# A minibinder against bacterial riboflavin synthase

The target is bacterial riboflavin synthase, the enzyme that carries out the last step in making vitamin B2. The site centres on a largely hydrophobic face of the helix near its C-terminus, together with a neighbouring loop.

Target sequence: MFTGLIRQNGILRERSGKTIRIDCDMARLQPAHGDSVAVNGACLTVVRMHEDGFGADLLDETLELTTLGRLETGSRLNLEPALRFGDSLGGHLLSGHVEGMGQVVRKVSRNDGDCELSVSIPHALNIYAIHKGSIAIDGVSLTIHELEDHAVVLELIPETLAATNLGGLSEGDKVNLEMDMMVKTVQHSVERILAAMNKD

Starting binder, 79 residues: SEFERLVREFGRRFPDEVGRKLAEFARHLGALNPEAGPRLVRALDRASDEDRYALFLLLQMESDDPAEAARRFERRIRQ

A model of the two together, with the target as the first chain:
């Protein structure tokens, strides 16, 4: 489980087939072999440890559904280690299961340092986007400011732009999506209520 | 009115916080869309505890303002 509060950025050192190597500050990250780390929101298992980073293996589904199969060497990566017992909770609860990719359709920097980011949402996931609800973009917990047709509008403050890879996004870039776990849990029940109203 | 009677009866059957919040929401929906209000109350009355709780959670997530929650829900009905 994760929170969407990014602890550091890593760098994609290499992707070879289904294996990746990530450069990061290992003294700060402090993973153990077998630990889970979210990489741009995708939960990966640490299978190889190095002084300057770690290695992980990617499932075929991860290569297909996430940006991790498409990123170039040198790309900045948002890193979050899995929650430990007793950790403080920030952001919102995340599984680290990326559900698909969105695309940046608009990025507008403002005079006060804030940034408006609009991200397209695949049709199948759009029903999980709600006004003022939570969403994870490349593993970063964000609040949906506005809804557009098949897109979410997000407001990024300077701390988020500095601490994550989101500040480097450009229009057309793809990002990993995880929709709010609570909304997914309750959607079927709400659809039953709507169906019952329609039969009345 | 018939709608007010339905909401009061629902509130008596489900007097906990979930029931109270859903009754309040139904009143706002009924003010916005008079046909939808009674339909919602009847659907909630027949719903499982799990389904009532799920709607309560969704409404709490979307807005602290029950009038705004009602407008957003009314759009779901029209879709």
């Amino acid at each position: 489980m994760f929170t969407g509060l990014i602890r550091q950025n890593g760098i994609l050192r290499e992707r070879s087939g289904k294996t990746i190597r990530i450069d990061c500050d290992m003294a700060r990250l402090q993973p153990a072999h077998g630990d889970s780390v979210a990489v741009n929101g995708a939960c990966l298992t640490v299978v190889r440890m190095h002084e300057d980073g770690f290695g992980a293996d990617l499932l075929d589904e991860t290569l297909e559904l996430t940006t991790l199969g498409r990123l170039e060497t040198g790309s900045r990566l948002n890193l979050e280690p899995a929650l430990r017992f007793g950790d403080s909770l920030g952001g919102h609860l995340l599984s680290g299961h990326v559900e698909g990719m969105g695309q940046v359709v608009r990025k507008v920097s403002r005079n006060d340092g804030d940034c408006e980011l609009s991200v397209s949402i695949p049709h199948a996931l759009n029903i999980y986007a709600i006004h003022k609800g939570s969403i994870a973009i490349d593993g970063v917990s964000l609040t949906i400011h506005e809804l557009e047709d098949h897109a979410v509008v997000l407001e990024l403050i300077p701390e988020t732009l500095a601490a994550t890879n989101l500040g480097g996004l450009s229009e057309g870039d793809k990002v990993n999506l995880e929709m709010d776990m609570m909304v997914k849990t309750v959607q079927h029940s709400v659809e039953r209520i709507l169906a019952a109203m329609n039969k009345d | 009115s018939e709608f007010e009677r339905l909401v009061r009866e629902f509130g008596r059957r489900f007097p906990d916080e979930v029931g109270r919040k859903l009754a309040e929401f139904a009143r706002h929906l009924g003010a916005l869309n008079p046909e939808a209000g009674p339909r919602l109350v009847r659907a909630l009355d027949r719903a499982s505890d799990e389904d009532r709780y799920a709607l309560f959670l969704l409404l709490q997530m979307e807005s602290d303002d029950p009038a705004e929650a009602a407008r957003r829900f009314e759009r779901r009905i029209r879709q």

All complexes described here are modelled, and the binding outcomes are predictions drawn from them, not measurements.

At the start, the binder's helix 3 lies along the end of the target chain, from I193 to D200. Helix 4 sets A54, L55 and L58 against target V186, I193 and V190, while its D51 hydrogen-bonds to target S189 and pairs with R192. On helix 5, F73 meets target L194 and M197, and R72 reaches target H131. Each mutant is made from the current lead, the best design so far, and compared with it.

## Helix 3 and its surroundings

If G37A is introduced into the binder, binding is predicted to stay about the same. Neither glycine nor alanine at this helix 3 position keeps contact with the target. Alanine generally suits a helix better, but no benefit shows here, and the starting design remains the lead.

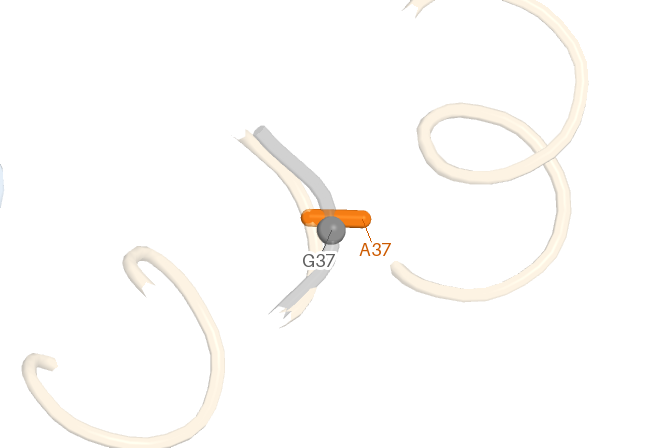
G37A, with the old binder laid onto the new pose; close-ups show the old side chain gray, the new one orange and target residues blue, though none is near enough to draw here. Here and below, any dashes link polar atoms that lie close in one sampled model; the text counts only contacts that most of the models share.

When N33D is introduced, the modelled complex is about as tight as before. This binder loop residue makes no lasting contact, whether neutral or charged. Elsewhere, binder R39 gains a hydrogen bond to the backbone of target M197, and binder M61 loses target M182 and V183. The replacement is not kept.

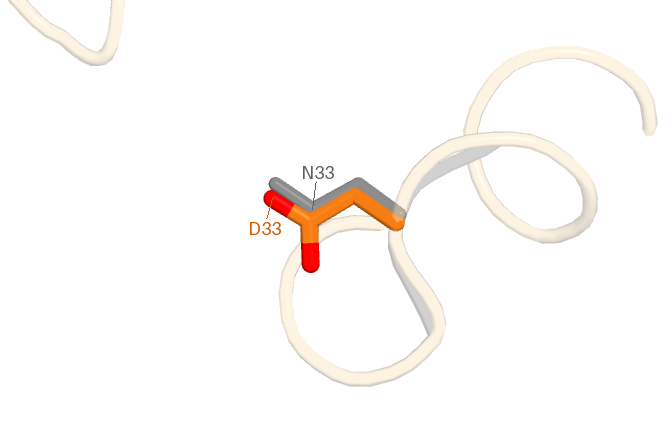
N33D, with the old binder laid onto the new pose and no target residue near enough to draw.

All told, the L40F mutant is expected to bind much as the lead does. Leucine and phenylalanine both rest on target M197 from helix 3, so the larger ring finds no new partner. Binder L44 also loses its contact with target I193. Leucine stays.

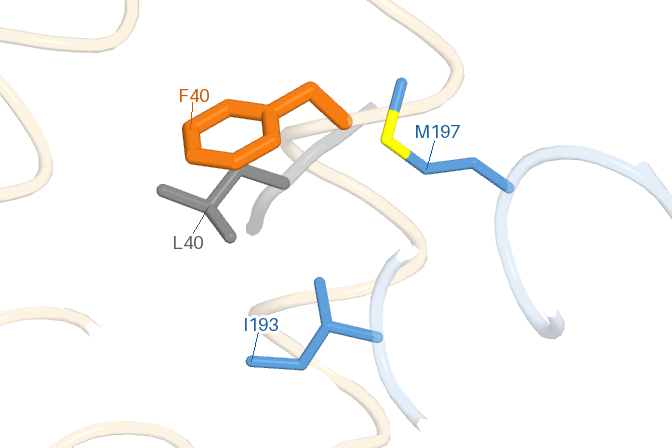
L40F beside target I193 and M197.

Against the current lead, the E50K mutant roughly ties on predicted affinity and is set aside. Either side chain at this helix 4 position only grazes target S189, which may be why reversing the charge matters so little.

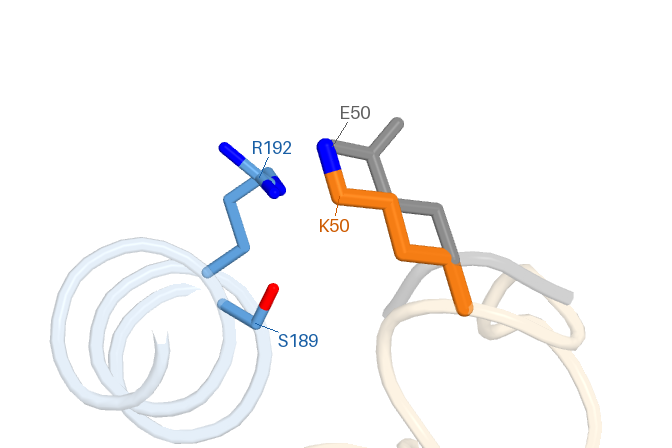
E50K with target S189 and R192.

If R42K is introduced, computed binding stays about level. On helix 3, arginine forms a salt bridge with target D200, whereas lysine holds no steady contact despite having the same charge. That bridge therefore appears to contribute little in this design. The lead is unchanged.

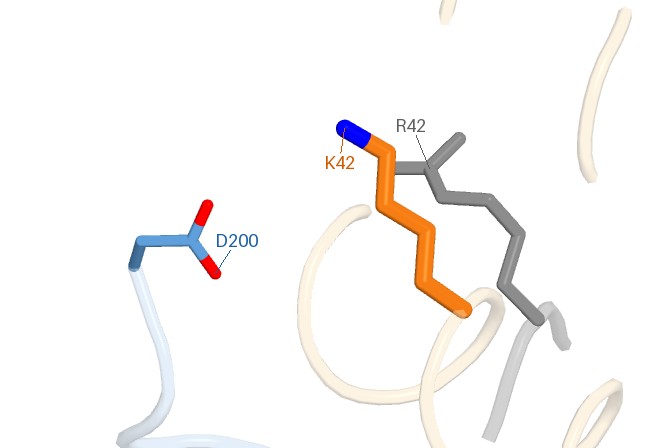
R42K with target D200.

When R46F is introduced, the predicted complex is essentially no tighter or weaker. This helix 3 arginine only brushes target A196, and phenylalanine settles on nothing. A hydrophobic ring presumably needs a surface to cover before it can help, and it is not carried forward.

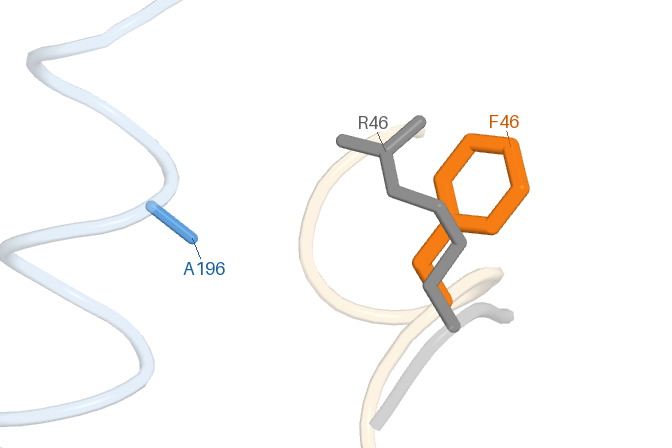
R46F near target A196.

## Helices 3 and 4 along the target helix and loop

All told, the E62W mutant is predicted to bind more strongly, and it becomes the current lead. The helix 4 glutamate lies against target I130, which the tryptophan only skims. Nearby, binder L55 gains target V190, and binder L58 gains V186 and Q187. Meanwhile, binder M61 loses target M182 and V183, and binder R72 loses its hydrogen bond to H131.

Tryptophan's own contacts do not explain the gain. It may come from removing a charge beside a hydrophobic residue, or from helix 4 seating differently on the target.

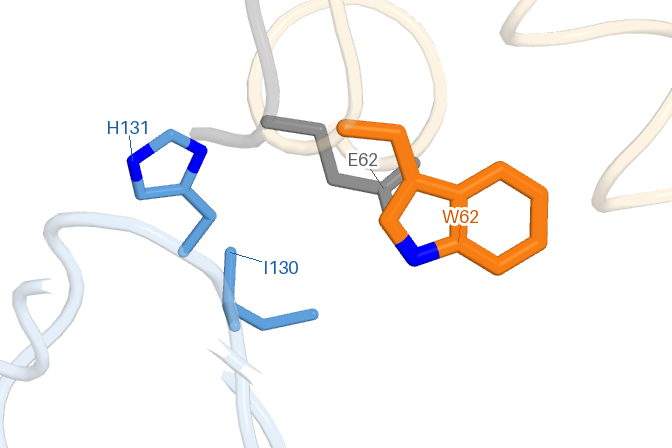
E62W with target I130 and H131.

Against the current lead, the A43M mutant loses heavily on predicted affinity and is dropped. The helix 3 alanine fits against target A196 and M197. With methionine, the binder cannot be placed reliably, so there are no new contacts to read. The likely cause is too little room for a long side chain.

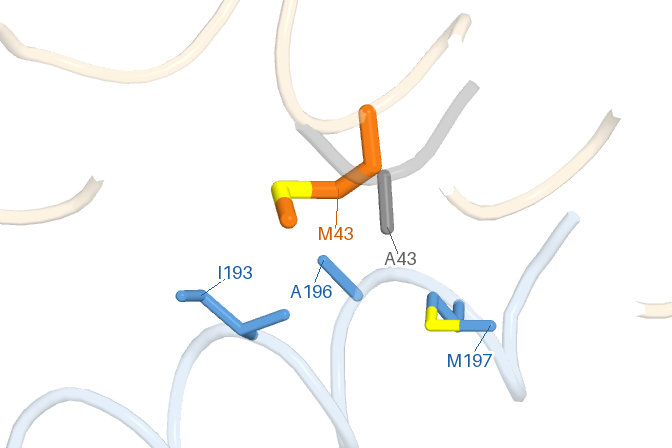
A43M among target I193, A196 and M197.

If A43I is introduced instead, binding is expected to weaken sharply. Alanine's fit against target A196 and M197 again gives way to an uncertain pose. Since both flexible methionine and branched isoleucine fare badly, size is the probable problem, and alanine stays.

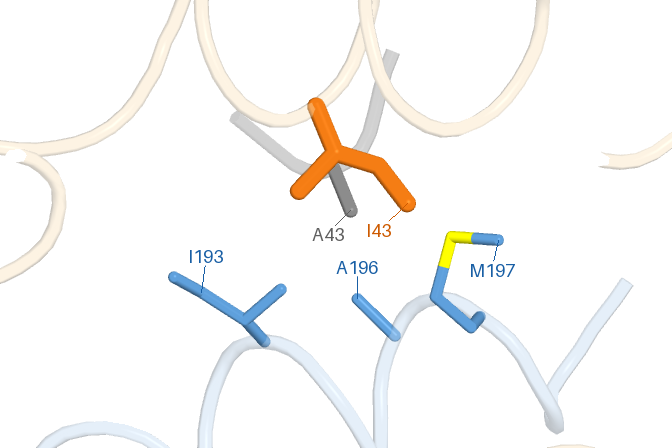
A43I among target I193, A196 and M197.

When A54G is introduced, the modelled complex is tighter, making A54G/E62W the current lead. Alanine on helix 4 presses on target V186, while glycine only lightly meets V186, S189 and V190. Binder M61 regains target M182, and binder R39 gains a hydrogen bond to the backbone of target M197. Glycine usually costs helix stability, but losing the methyl group may let the two helices settle together more comfortably.

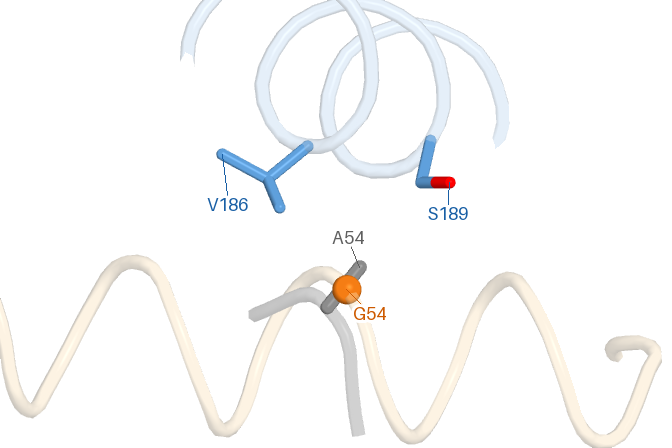
A54G opposite target V186 and S189.

## Helix 3 at the target's C-terminus

All told, the R39H mutant is predicted to bind more weakly and is not kept. Arginine lies along target M197 and D200 and hydrogen-bonds to the M197 backbone. Histidine still touches both, but bonds to D200 instead. Being shorter and mostly neutral, it may suit this acidic chain end less well.

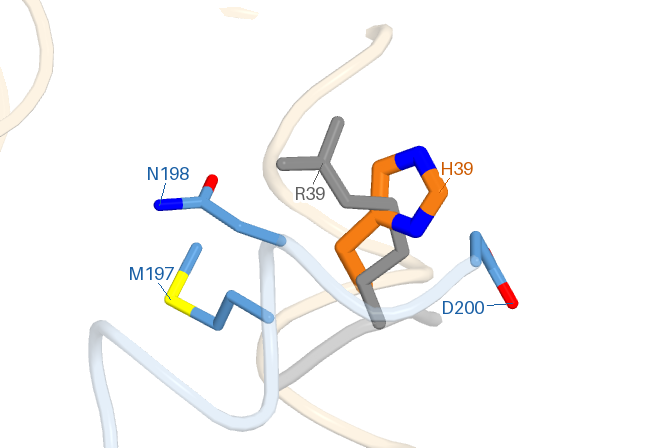
R39H with target M197, N198 and D200.

Against the current lead, the R39N mutant loses on computed affinity. Asparagine still touches target M197 but gives up the backbone hydrogen bond and the D200 contact. Binder R42 also loses its salt bridge to D200, although binder R46 gains a bond to the backbone of target A196. Both replacements at position 39 suggest that arginine's reach or charge is useful, and it is retained.

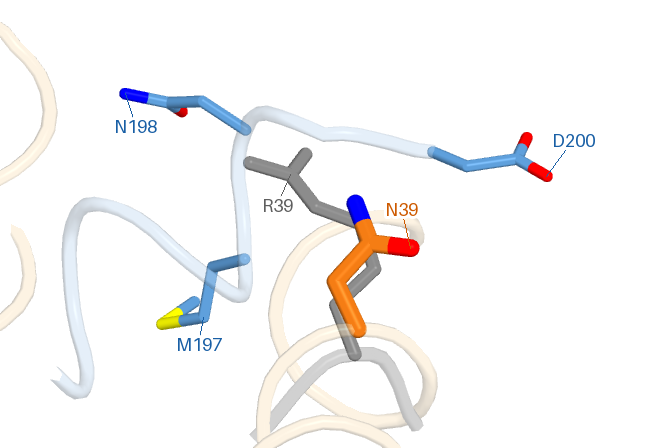
R39N with target M197, N198 and D200.

## Helix 5 and the target surface facing it

If R76Y is introduced, predicted binding improves greatly, and A54G/E62W/R76Y becomes the current lead. On helix 5, arginine hydrogen-bonds to target Q187, forms a salt bridge with E191 and touches L194. Tyrosine gives up the polar links, keeps L194, and adds H123 and I127 on another target helix. Its ring plausibly helps by covering nonpolar surface across both helices, which can be worth more than a salt bridge exposed to water.

The rest of the interface shifts too. Binder L58 gains target Y128, and binder M61 gains I130 and V183. Binder L55 loses target V190, and binder R39 lets go of M197, so its backbone hydrogen bond is apparently not essential.

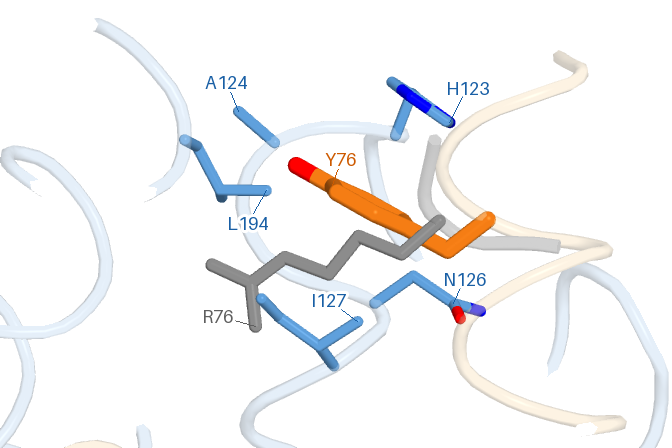
R76Y with target H123, A124, N126, I127 and L194, the old binder laid onto the new pose.

When R72E is introduced, the complex is predicted to be far weaker, and the lead stands. In the lead, this helix 5 arginine hydrogen-bonds to the backbone of target N126 and A129. Glutamate cannot donate such bonds, and instead bonds to target H131 and pairs with K132. Binder W62 switches its own hydrogen bond from the backbone of target I127 to that of H131, while binder L44 and L58 lose target I193 and Y128 respectively. The new salt bridge seems to come at the cost of a better overall fit.

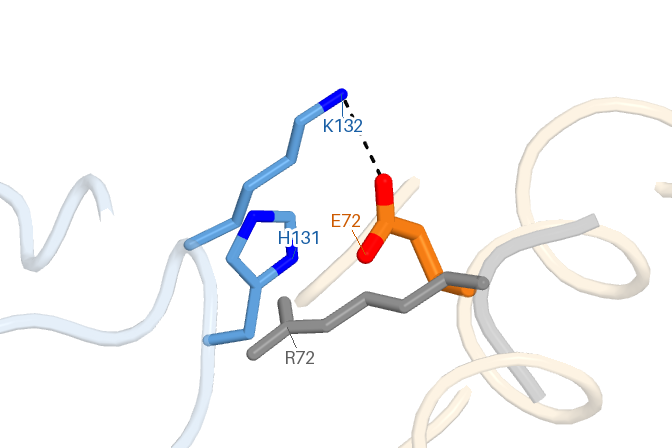
R72E with target H131 and K132, the old binder laid onto the new pose.

## The leucines around target I193

All told, the L55R mutant is expected to bind far more weakly and is discarded. Leucine on helix 4 sits against target I193, and with arginine no dependable pose emerges. A long, charged side chain probably cannot be buried against this nonpolar surface.

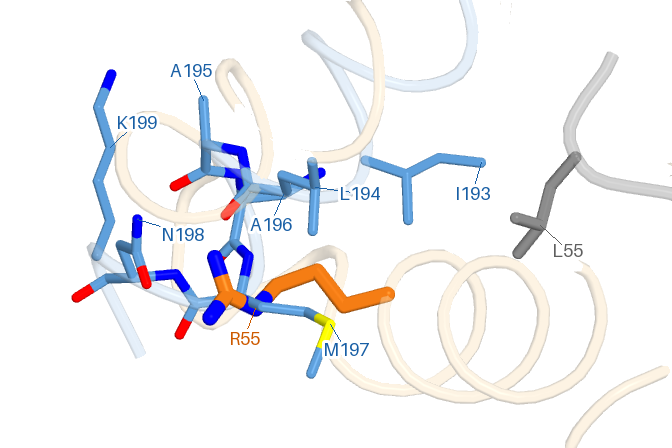
L55R laid onto the earlier design's pose, with target I193 through K199.

Against the current lead, the L44M mutant about ties on predicted affinity and is not adopted. The helix 3 leucine touches target I193, whereas methionine has no steady partner. Binder Q79 gains a hydrogen bond and packing with target H123, and binder M61 loses target V183. These shifts may cancel, or the leucine contact may simply be minor.

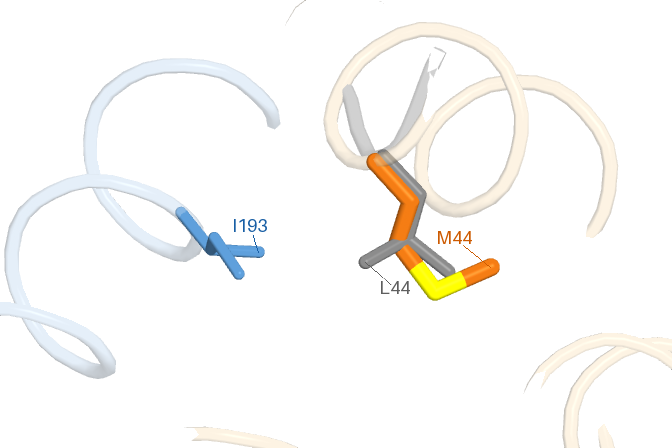
L44M beside target I193.

## The interface as a whole

The best design is A54G/E62W/R76Y, predicted to bind far more strongly than the start, with a confidently modelled interface.

Final sequence: SEFERLVREFGRRFPDEVGRKLAEFARHLGALNPEAGPRLVRALDRASDEDRYGLFLLLQMWSDDPAEAARRFERYIRQ

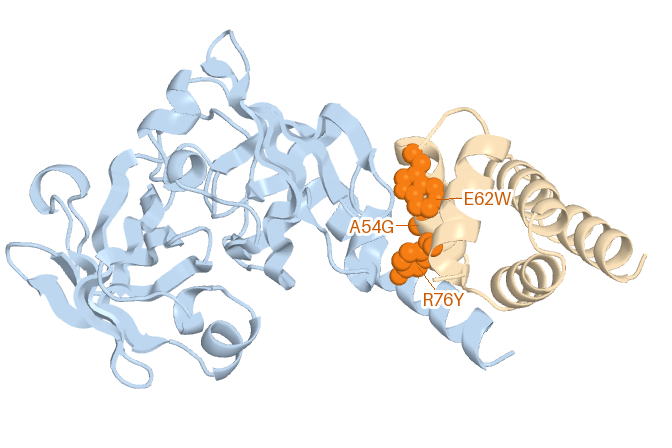
The final complex, with the target pale blue, the binder pale orange and the A54G/E62W/R76Y replacements as orange spheres.

The predictions favor a hydrophobic binder face along target V183, V186, V190, I193, L194 and M197. Leucine at binder position 55 appears central, accompanied by L58, M61 and F73, which are not themselves tested. Where the helices approach closely, small residues do best: alanine at 43 and glycine at 54.

Beside that face, the predictions favor engaging target H123 to I130. Tyrosine at binder position 76 spans the two target helices and gives the largest gain. Tryptophan is preferred to glutamate at 62, and arginine at 72 supplies hydrogen bonds to the target backbone. At the target's C-terminus, arginine at binder position 39 does better than histidine or asparagine.

The replacements tried at binder positions 33, 37, 40, 42, 44, 46 and 50 make little predicted difference. The changes the models most strongly disfavor are added bulk at 43, a charged arginine at 55 and an acidic side chain at 72.